# Editing a minibinder against dephospho-CoA kinase

Our target was dephospho-CoA kinase from Pseudomonadota, the enzyme that catalyzes the last step of coenzyme A synthesis. The site was built mostly from helices, with hydrophobic patches set among charged side chains.

Here is the target: MIVGLTGGIGSGKSAAAAQFAALGTPVIDVDVISHQLTAAGQPAVLAIARELGNDMLNADGSLNRAAVRSKVFEDAVARQQLEGILHPAIYEEAQRQLQEVGNTAPYCIIVVPLLFESERYQPLIDRSLLIDCEESVQIARTMQRSQMSEMEVKNIMAAQLSRETRRQLANDIISNNGSLDELQKNVIAFHQKYINPCIVSN

And here is the starting binder, 71 residues long: MSEIKKKLEEALKKAKNPKEAYIALYQYKYEKLKAIEASPPKSEKYKKNIKELKEMRSIALKVILILPPEQ

Here is the predicted structure of the unmutated complex.
């Protein structure tokens, strides 16, 4: 079983993912995959150099991230070429890792920051898990971590998918309004639910 | 001149990880959506704002693809 994990700003989705990993659950992160696929000698890095230019590489063959960043700002065709190289590679590697894990654990988690905003990863998951909290908690946690004003945080939240819509789309919800210990209890409860599918009431 | 566009561009150039780039994108999106909602539908201002939003979202998401994850 493959569980897609997501949440809004300040919901604590990274803390929840870490707690699932501490229980021995395989956790796959699409941002980590993206970074790994841009390591020296990777097929995607070689393709980037071929299509966008050799100045996209450092001397050691690794991706020159500053050069790629500048190219992305300057050139809409380069943005399309980069997307055409990286998104299929990330999806295929995510799929490969999920298949590899599927024989070794009763479930695994894939962390997807924009899970509900795109159809891209929906075919890979069996269930969605939303890490949710009250908007006041999102604001307070985000202000503490980011030096942003309350109004700045509210503006970000207004530009994200609404909390109500996320709750409607999610199959499963963990509330994270309190302490890390309370989060851990909820994570353990869902871990037990996911390792024993015959206990799960749909 | 779009001050919010320049602010996003500067933030994306400095972003160390995907989280910082997402924050910058959402701050931009909030202000741009307000400008879009204030514009008459199908006006030249409306069309220009929609086009800019699509382009800046595309840039930000491509920057995110090549950033290392937060440690």
């Amino acid at each position: 079983m493959i569980v897609g994990l997501t949440g809004g700003i300040g919901s604590g989705k990274s803390a929840a993912a870490a707690q699932f990993a501490a229980l021995g659950t395989p956790v796959i992160d699409v941002d980590v995959i993206s970074h790994q696929l841009t390591a020296a000698g990777q097929p995607a890095v070689l393709a980037i150099a071929r299509e966008l230019g050799n100045d996209m590489l450092n001397a050691d063959g690794s991706l020159n991230r500053a050069a790629v960043r500048s190219k992305v700002f300057e050139d809409a065709v380069a943005r399309q070429q980069l997307e055409g190289i990286l998104h299929p590679a990330i999806y295929e590697e995510a799929q490969r890792q999920l298949q590899e894990v599927g024989n070794t654990a009763p479930y695994c988690i894939i962390v997807v920051p924009l899970l509900f905003e795109s159809e891209r990863y929906q075919p890979l998951i069996d269930r969605s898990l939303l890490i949710d909290c009250e908007e006041s908690v999102q604001i307070a946690r985000t202000m503490q971590r980011s030096q942003m004003s309350e109004m700045e945080v509210k503006n970000i939240m207004a530009a994200q998918l609404s909390r109500e819509t996320r709750r409607q789309l999610a199959n499963d919800i963990i509330s994270n309004n309190g302490s890390l210990d309370e989060l851990q209890k909820n994570v353990i409860a869902f871990h037990q639910k996911y390792i024993n599918p015959c206990i799960v009431s749909n | 001149m779009s001050e919010i566009k320049k602010k996003l561009e500067e933030a994306l150039k400095k972003a160390k990880n995907p989280k910082e780039a997402y924050i910058a994108l959402y701050q931009y999106k909030y202000e741009k959506l307000k400008a879009i909602e204030a514009s008459p539908p199908k006006s030249e201002k409306y069309k220009k704002n929609i086009k800019e939003l699509k382009e800046m979202r595309s840039i930000a998401l491509k920057v995110i693809l090549i950033l290392p994850p937060e440690q």

All structures were modelled, and every outcome was a prediction drawn from the modelled interface, not a measurement.

At the start, binder helix 1 lay against the target's Arg69 and Phe73. Helix 2 ran from target Asp31 past Leu114 to the region around Ile156, while helix 3 covered target Val72, Arg79 and Glu83. Each mutant was made from the best design so far and compared with it.

## K19E

The first mutant, K19E, was predicted to bind more tightly. On helix 2, the binder's Lys19 had held a positive charge close to the target's Arg145. Glutamate replaced that pairing with a salt bridge, which probably helped in this setting, although the worth of a charge pair depends on its surroundings. The edit was carried forward.

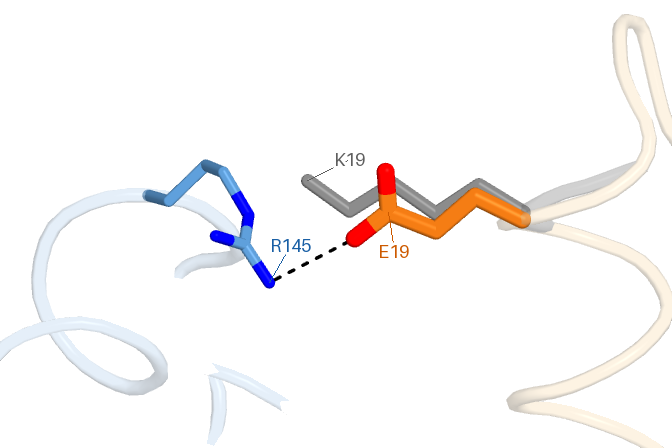
K19E beside target Arg145, with the old side chain in gray, the new one in orange and target residues in blue. These views use one predicted model apiece and draw its polar contacts as dashes; the discussion ignores those that don't recur across predictions.

## E19K + N49K + L65M

The calculation strongly disfavored E19K + N49K + L65M. Beforehand, binder Glu19 had paired with target Arg145. On helix 3, Asn49 had made no steady contact, while Leu65 had rested against target Leu86 and His87 and hydrogen-bonded to Ser34 through its backbone. The mutant could not be placed reliably on the target, so there were no new contacts to explain the loss. All three edits were dropped.

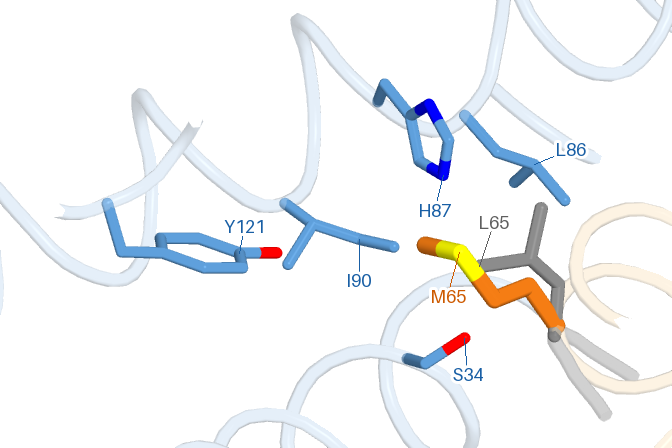
L65M, laid onto the earlier design's pose, with target Ser34, Leu86, His87, Ile90 and Tyr121.

## K62L

K62L, on helix 3, was favored by the calculation. The lysine had lain along target Val72 and Arg79 and formed a salt bridge with Glu83. Leucine gave up that bridge, kept all three neighbors and also reached target Leu82. Nearby, binder Ser58 gained a hydrogen bond to target Glu83 and binder Leu65 met target Ile90, though binder Val63 left target Arg69. An uncharged side chain plausibly suited this partly hydrophobic patch better. The leucine stayed.

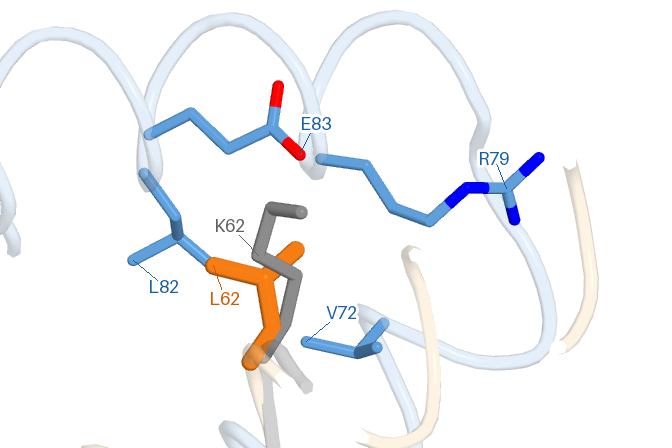
K62L among target Val72, Arg79, Leu82 and Glu83.

## P18K

With P18K, the binder was predicted to bind more tightly. Its Pro18, early in helix 2, had touched target Asp31. Lysine preserved that contact and added a hydrogen bond to target Ser34. That bond, and a positive charge near an aspartate, may explain the gain, although several packing contacts elsewhere also came and went. This mutant became the best design so far.

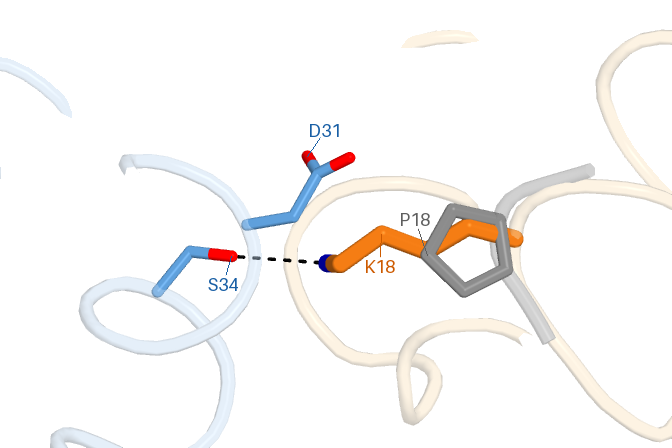
P18K with target Asp31 and Ser34.

## K13E

K13E left predicted binding about the same. On helix 1, the binder's Lys13 had leaned on target Phe73 and made a backbone hydrogen bond to Arg69. Glutamate lost both and simply lay against the arginine. Notice that placing opposite charges side by side produced no salt bridge here. The edit was not kept.

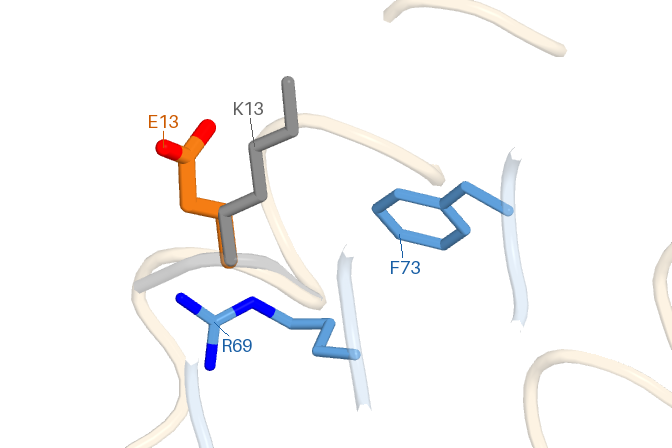
K13E near target Arg69 and Phe73.

## L33Q

The calculation was indifferent to L33Q. The binder's Leu33, on helix 2, had no consistent contact with the target, and glutamine only grazed target Ala159. The position was probably too peripheral for its polarity to matter, and leucine remained.

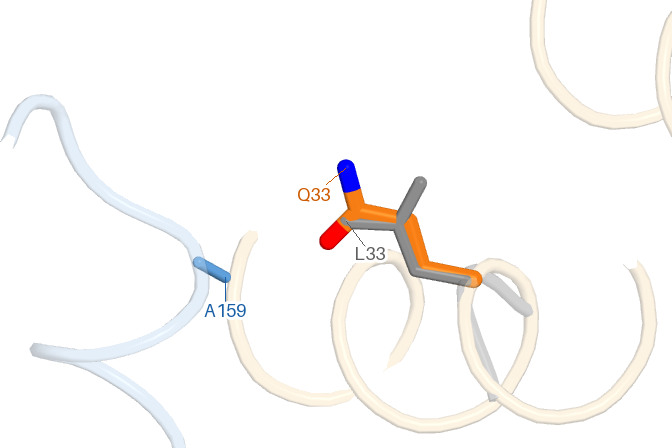
L33Q with target Ala159.

## K13Y

K13Y was neither favored nor disfavored. Tyrosine retained the backbone hydrogen bond from helix 1 to target Arg69, but its ring did not take over the lysine's contact with target Phe73. Together with the glutamate mutant, this suggested that the side chain at binder position 13 contributed little. Lysine was retained.

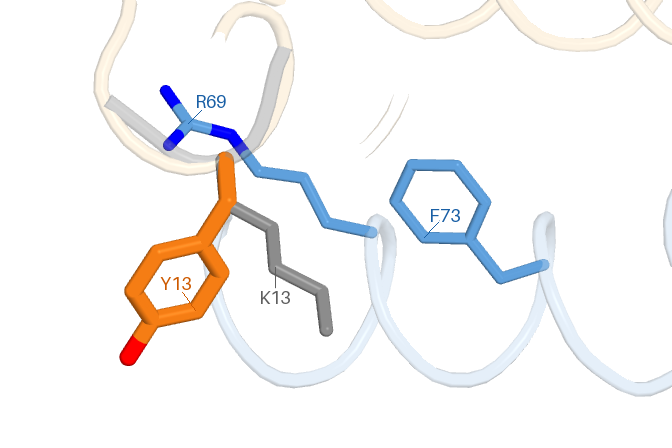
K13Y alongside target Arg69 and Phe73.

## Y22I + Y30L + P68Y

The mutant Y22I + Y30L + P68Y was predicted to bind far more weakly. On binder helix 2, position 22 traded target Leu114 for Ile156. Binder Leu30 still touched target Asn155 and Ala158, but lacked the tyrosine's hydrogen bond to Asn155. In the binder's last loop, position 68 left target His35 and hydrogen-bonded to Arg69.

The whole binder also shifted, and its Lys18 lost hold of target Asp31 and Ser34. That displacement may have been the real cost, but it could not be assigned to any one edit. None was kept.

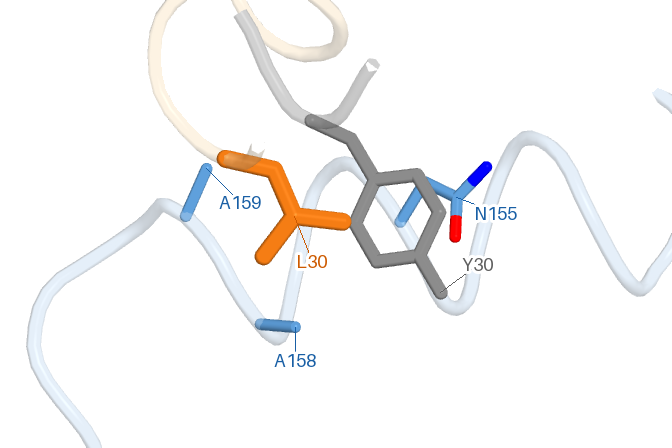
Y30L with target Asn155, Ala158 and Ala159.

## E19R + Y22L + L62T

Predicted binding hardly moved with E19R + Y22L + L62T. Binder Arg19 brought a like charge up against target Arg145, yet hydrogen-bonded to Ser146, while binder Glu70 formed a salt bridge with that same target arginine. Leucine at binder position 22 lost contact with target Leu114. On helix 3, Thr62 kept the leucine's neighbors and hydrogen-bonded to target Glu83, as binder Ser58 switched to target Arg79. Gains and losses may have cancelled, and the best design so far stood.

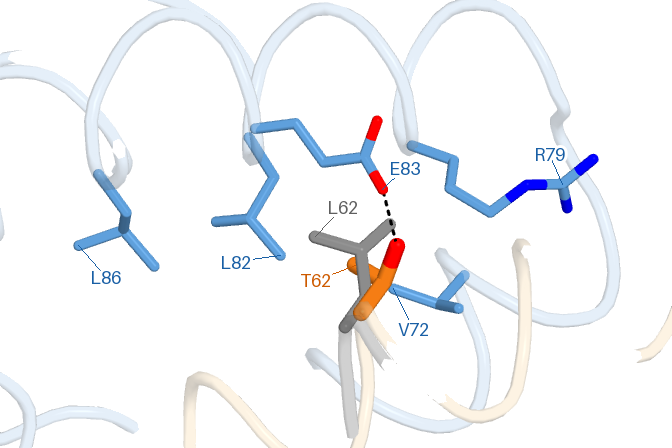
L62T among target Val72, Arg79, Leu82, Glu83 and Leu86.

## S58E

S58E made no appreciable difference to the prediction. On helix 3, the binder's Ser58 had hydrogen-bonded to target Glu83. Glutamate instead formed a salt bridge with target Arg79, while putting its negative charge close to that of Glu83. Between two opposite charges, the attraction was probably offset by the repulsion. Serine stayed.

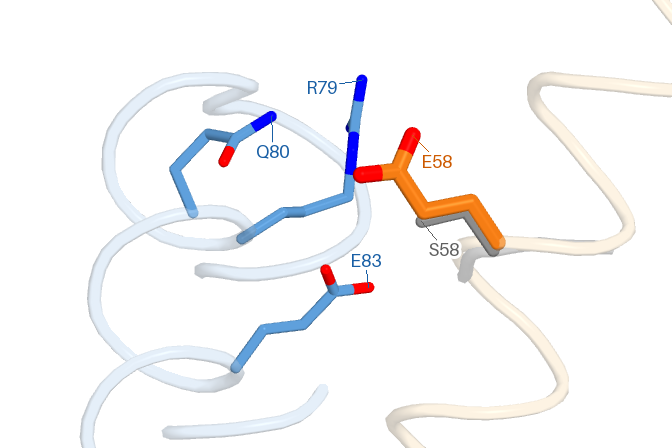
S58E near target Arg79, Gln80 and Glu83.

## E19K

On its own, E19K was predicted to bind about as tightly as the best design so far. The salt bridge to target Arg145 disappeared, and the binder's lysine found no lasting partner. Remember that the opposite edit had been favored earlier. With Lys18 and Leu62 now in the binder, the bridge appeared dispensable, perhaps because this lysine no longer sat close to the arginine. Glutamate was retained.

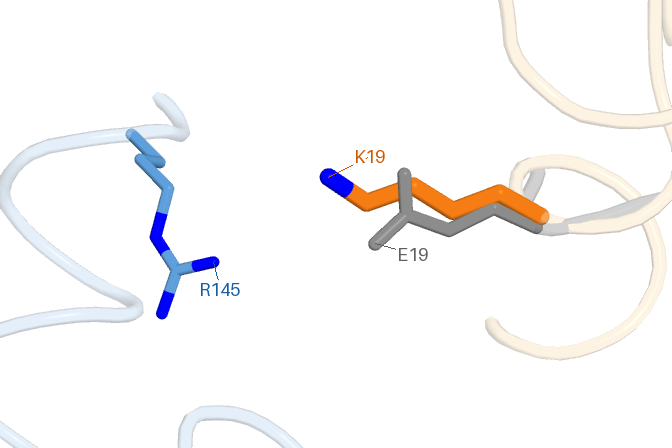
E19K with target Arg145.

## L12I + E19K + Y26R

L12I + E19K + Y26R was heavily disfavored by the calculation. On helix 1, Ile12 kept the contact with target Phe73 and added a backbone hydrogen bond to Arg69. Binder Lys19 merely brushed target Arg145, with no salt bridge. On helix 2, Tyr26 had covered target Ile156, Ala159 and Gln160, and arginine lost the alanine.

Since E19K alone had been neutral, suspicion fell on the other two edits or on the combination. A flexible, charged side chain may have been a poor substitute for the ring, but no mutant isolated it. The set was discarded.

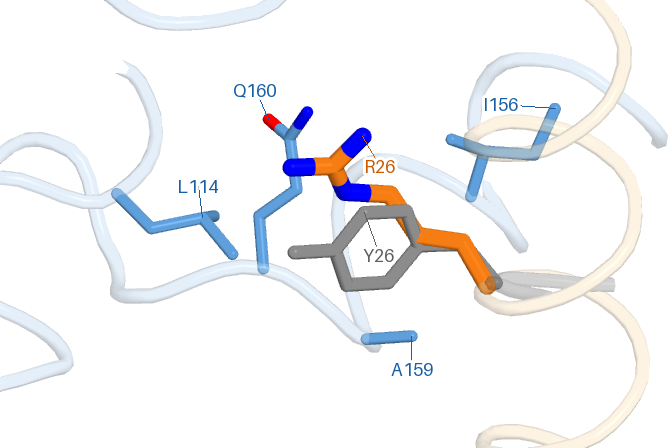
Y26R with target Leu114, Ile156, Ala159 and Gln160.

## E9Y + Y22W + R57F

The calculation favored E9Y + Y22W + R57F. Each binder position kept its partner: Tyr9 on helix 1 lay against target Phe73, Trp22 on helix 2 against target Leu114, and Phe57 on helix 3 only skimmed that leucine. The one new contact joined binder Leu61 to target Leu114. More aromatic surface may have fitted these hydrophobic residues better, though the credit could not be divided. All three edits were carried forward.

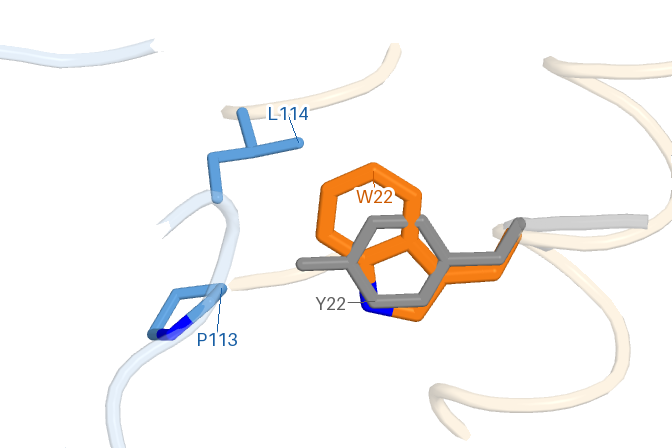
Y22W beside target Pro113 and Leu114.

## L12Y

L12Y was predicted to bind much more weakly. Like the leucine before it on helix 1, tyrosine touched target Phe73, but the contacts around it rearranged. Binder Leu8 met Phe73 as binder Ile59 lost it, and binder Lys5 approached the like charge of target Arg79. The binder's Leu62 also lost target Val72, and its Lys18 lost the hydrogen bond to target Ser34. The larger ring probably crowded a snug junction, so leucine stayed.

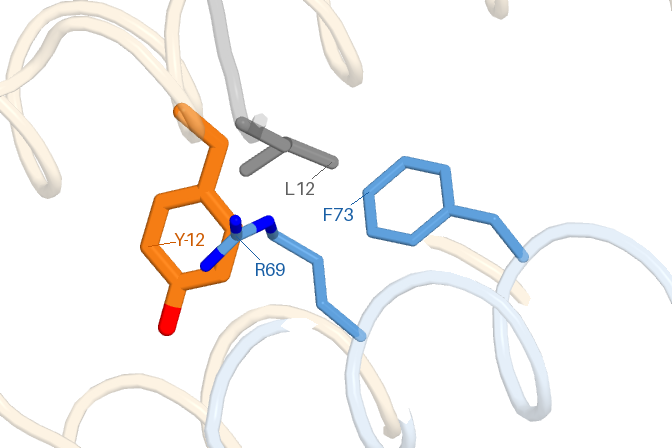
L12Y with target Arg69 and Phe73.

## I59E

For I59E, predicted binding was essentially unchanged. The binder's Ile59, on helix 3, had nestled against target Val72, Phe73 and Arg79. Glutamate gave up the first two and formed a salt bridge with the arginine. Meanwhile, binder Glu55 lost its own bridge to that residue, and binder Val63 picked up target Phe73. The interactions seemed mostly to have changed hands, and the edit was set aside.

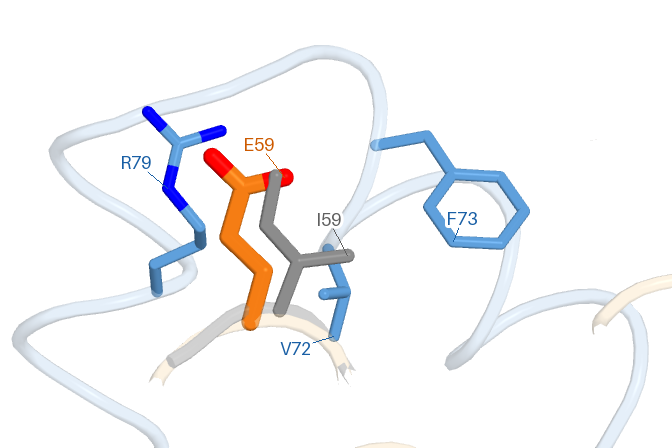
I59E among target Val72, Phe73 and Arg79.

## E9Y + P18K + K19E + Y22W + R57F + K62L

The best design overall carried these six edits. It was predicted to bind far more tightly than the start, with a confidently modelled interface.

Here is its sequence: MSEIKKKLYEALKKAKNKEEAWIALYQYKYEKLKAIEASPPKSEKYKKNIKELKEMFSIALLVILILPPEQ

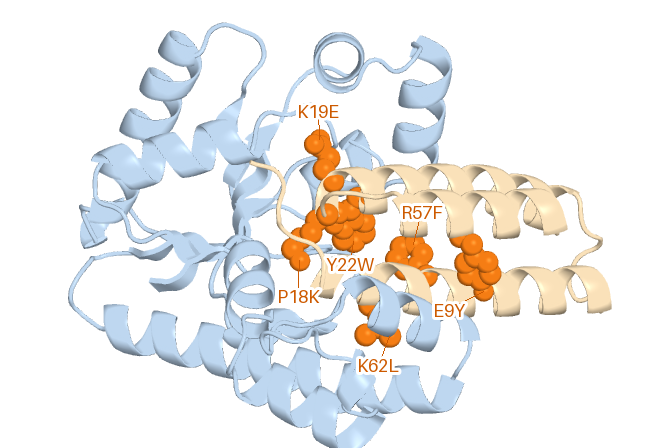
The whole final complex, with the target in pale blue, the binder in pale orange and the side chains that differ from the start as orange spheres.

So what did this target want from a binder? The predictions favored hydrophobic cover in several places. Binder Tyr9, Leu12 and Ile59 gathered around target Phe73, and binder Trp22 and Leu61 met target Leu114. Binder Ile23, Tyr26 and Tyr30 lay along the target's stretch from Asn155 to Gln160. On helix 3, an uncharged residue at 62 reached target Leu82, while binder Leu65 and Ile66 combined packing with backbone hydrogen bonds.

Among the binder's polar positions, the predictions favored lysine at 18, beside target Asp31 and Ser34. Glutamate at 19 helped in one background and was dispensable in another, and new salt bridges from 58 or 59 brought no net gain. Positions 13 and 33 tolerated what was tried. The clearest thing to avoid was a bulky tyrosine at 12. Replacing Tyr26 or Tyr30 also looked risky, although those edits were disfavored only in combination with others.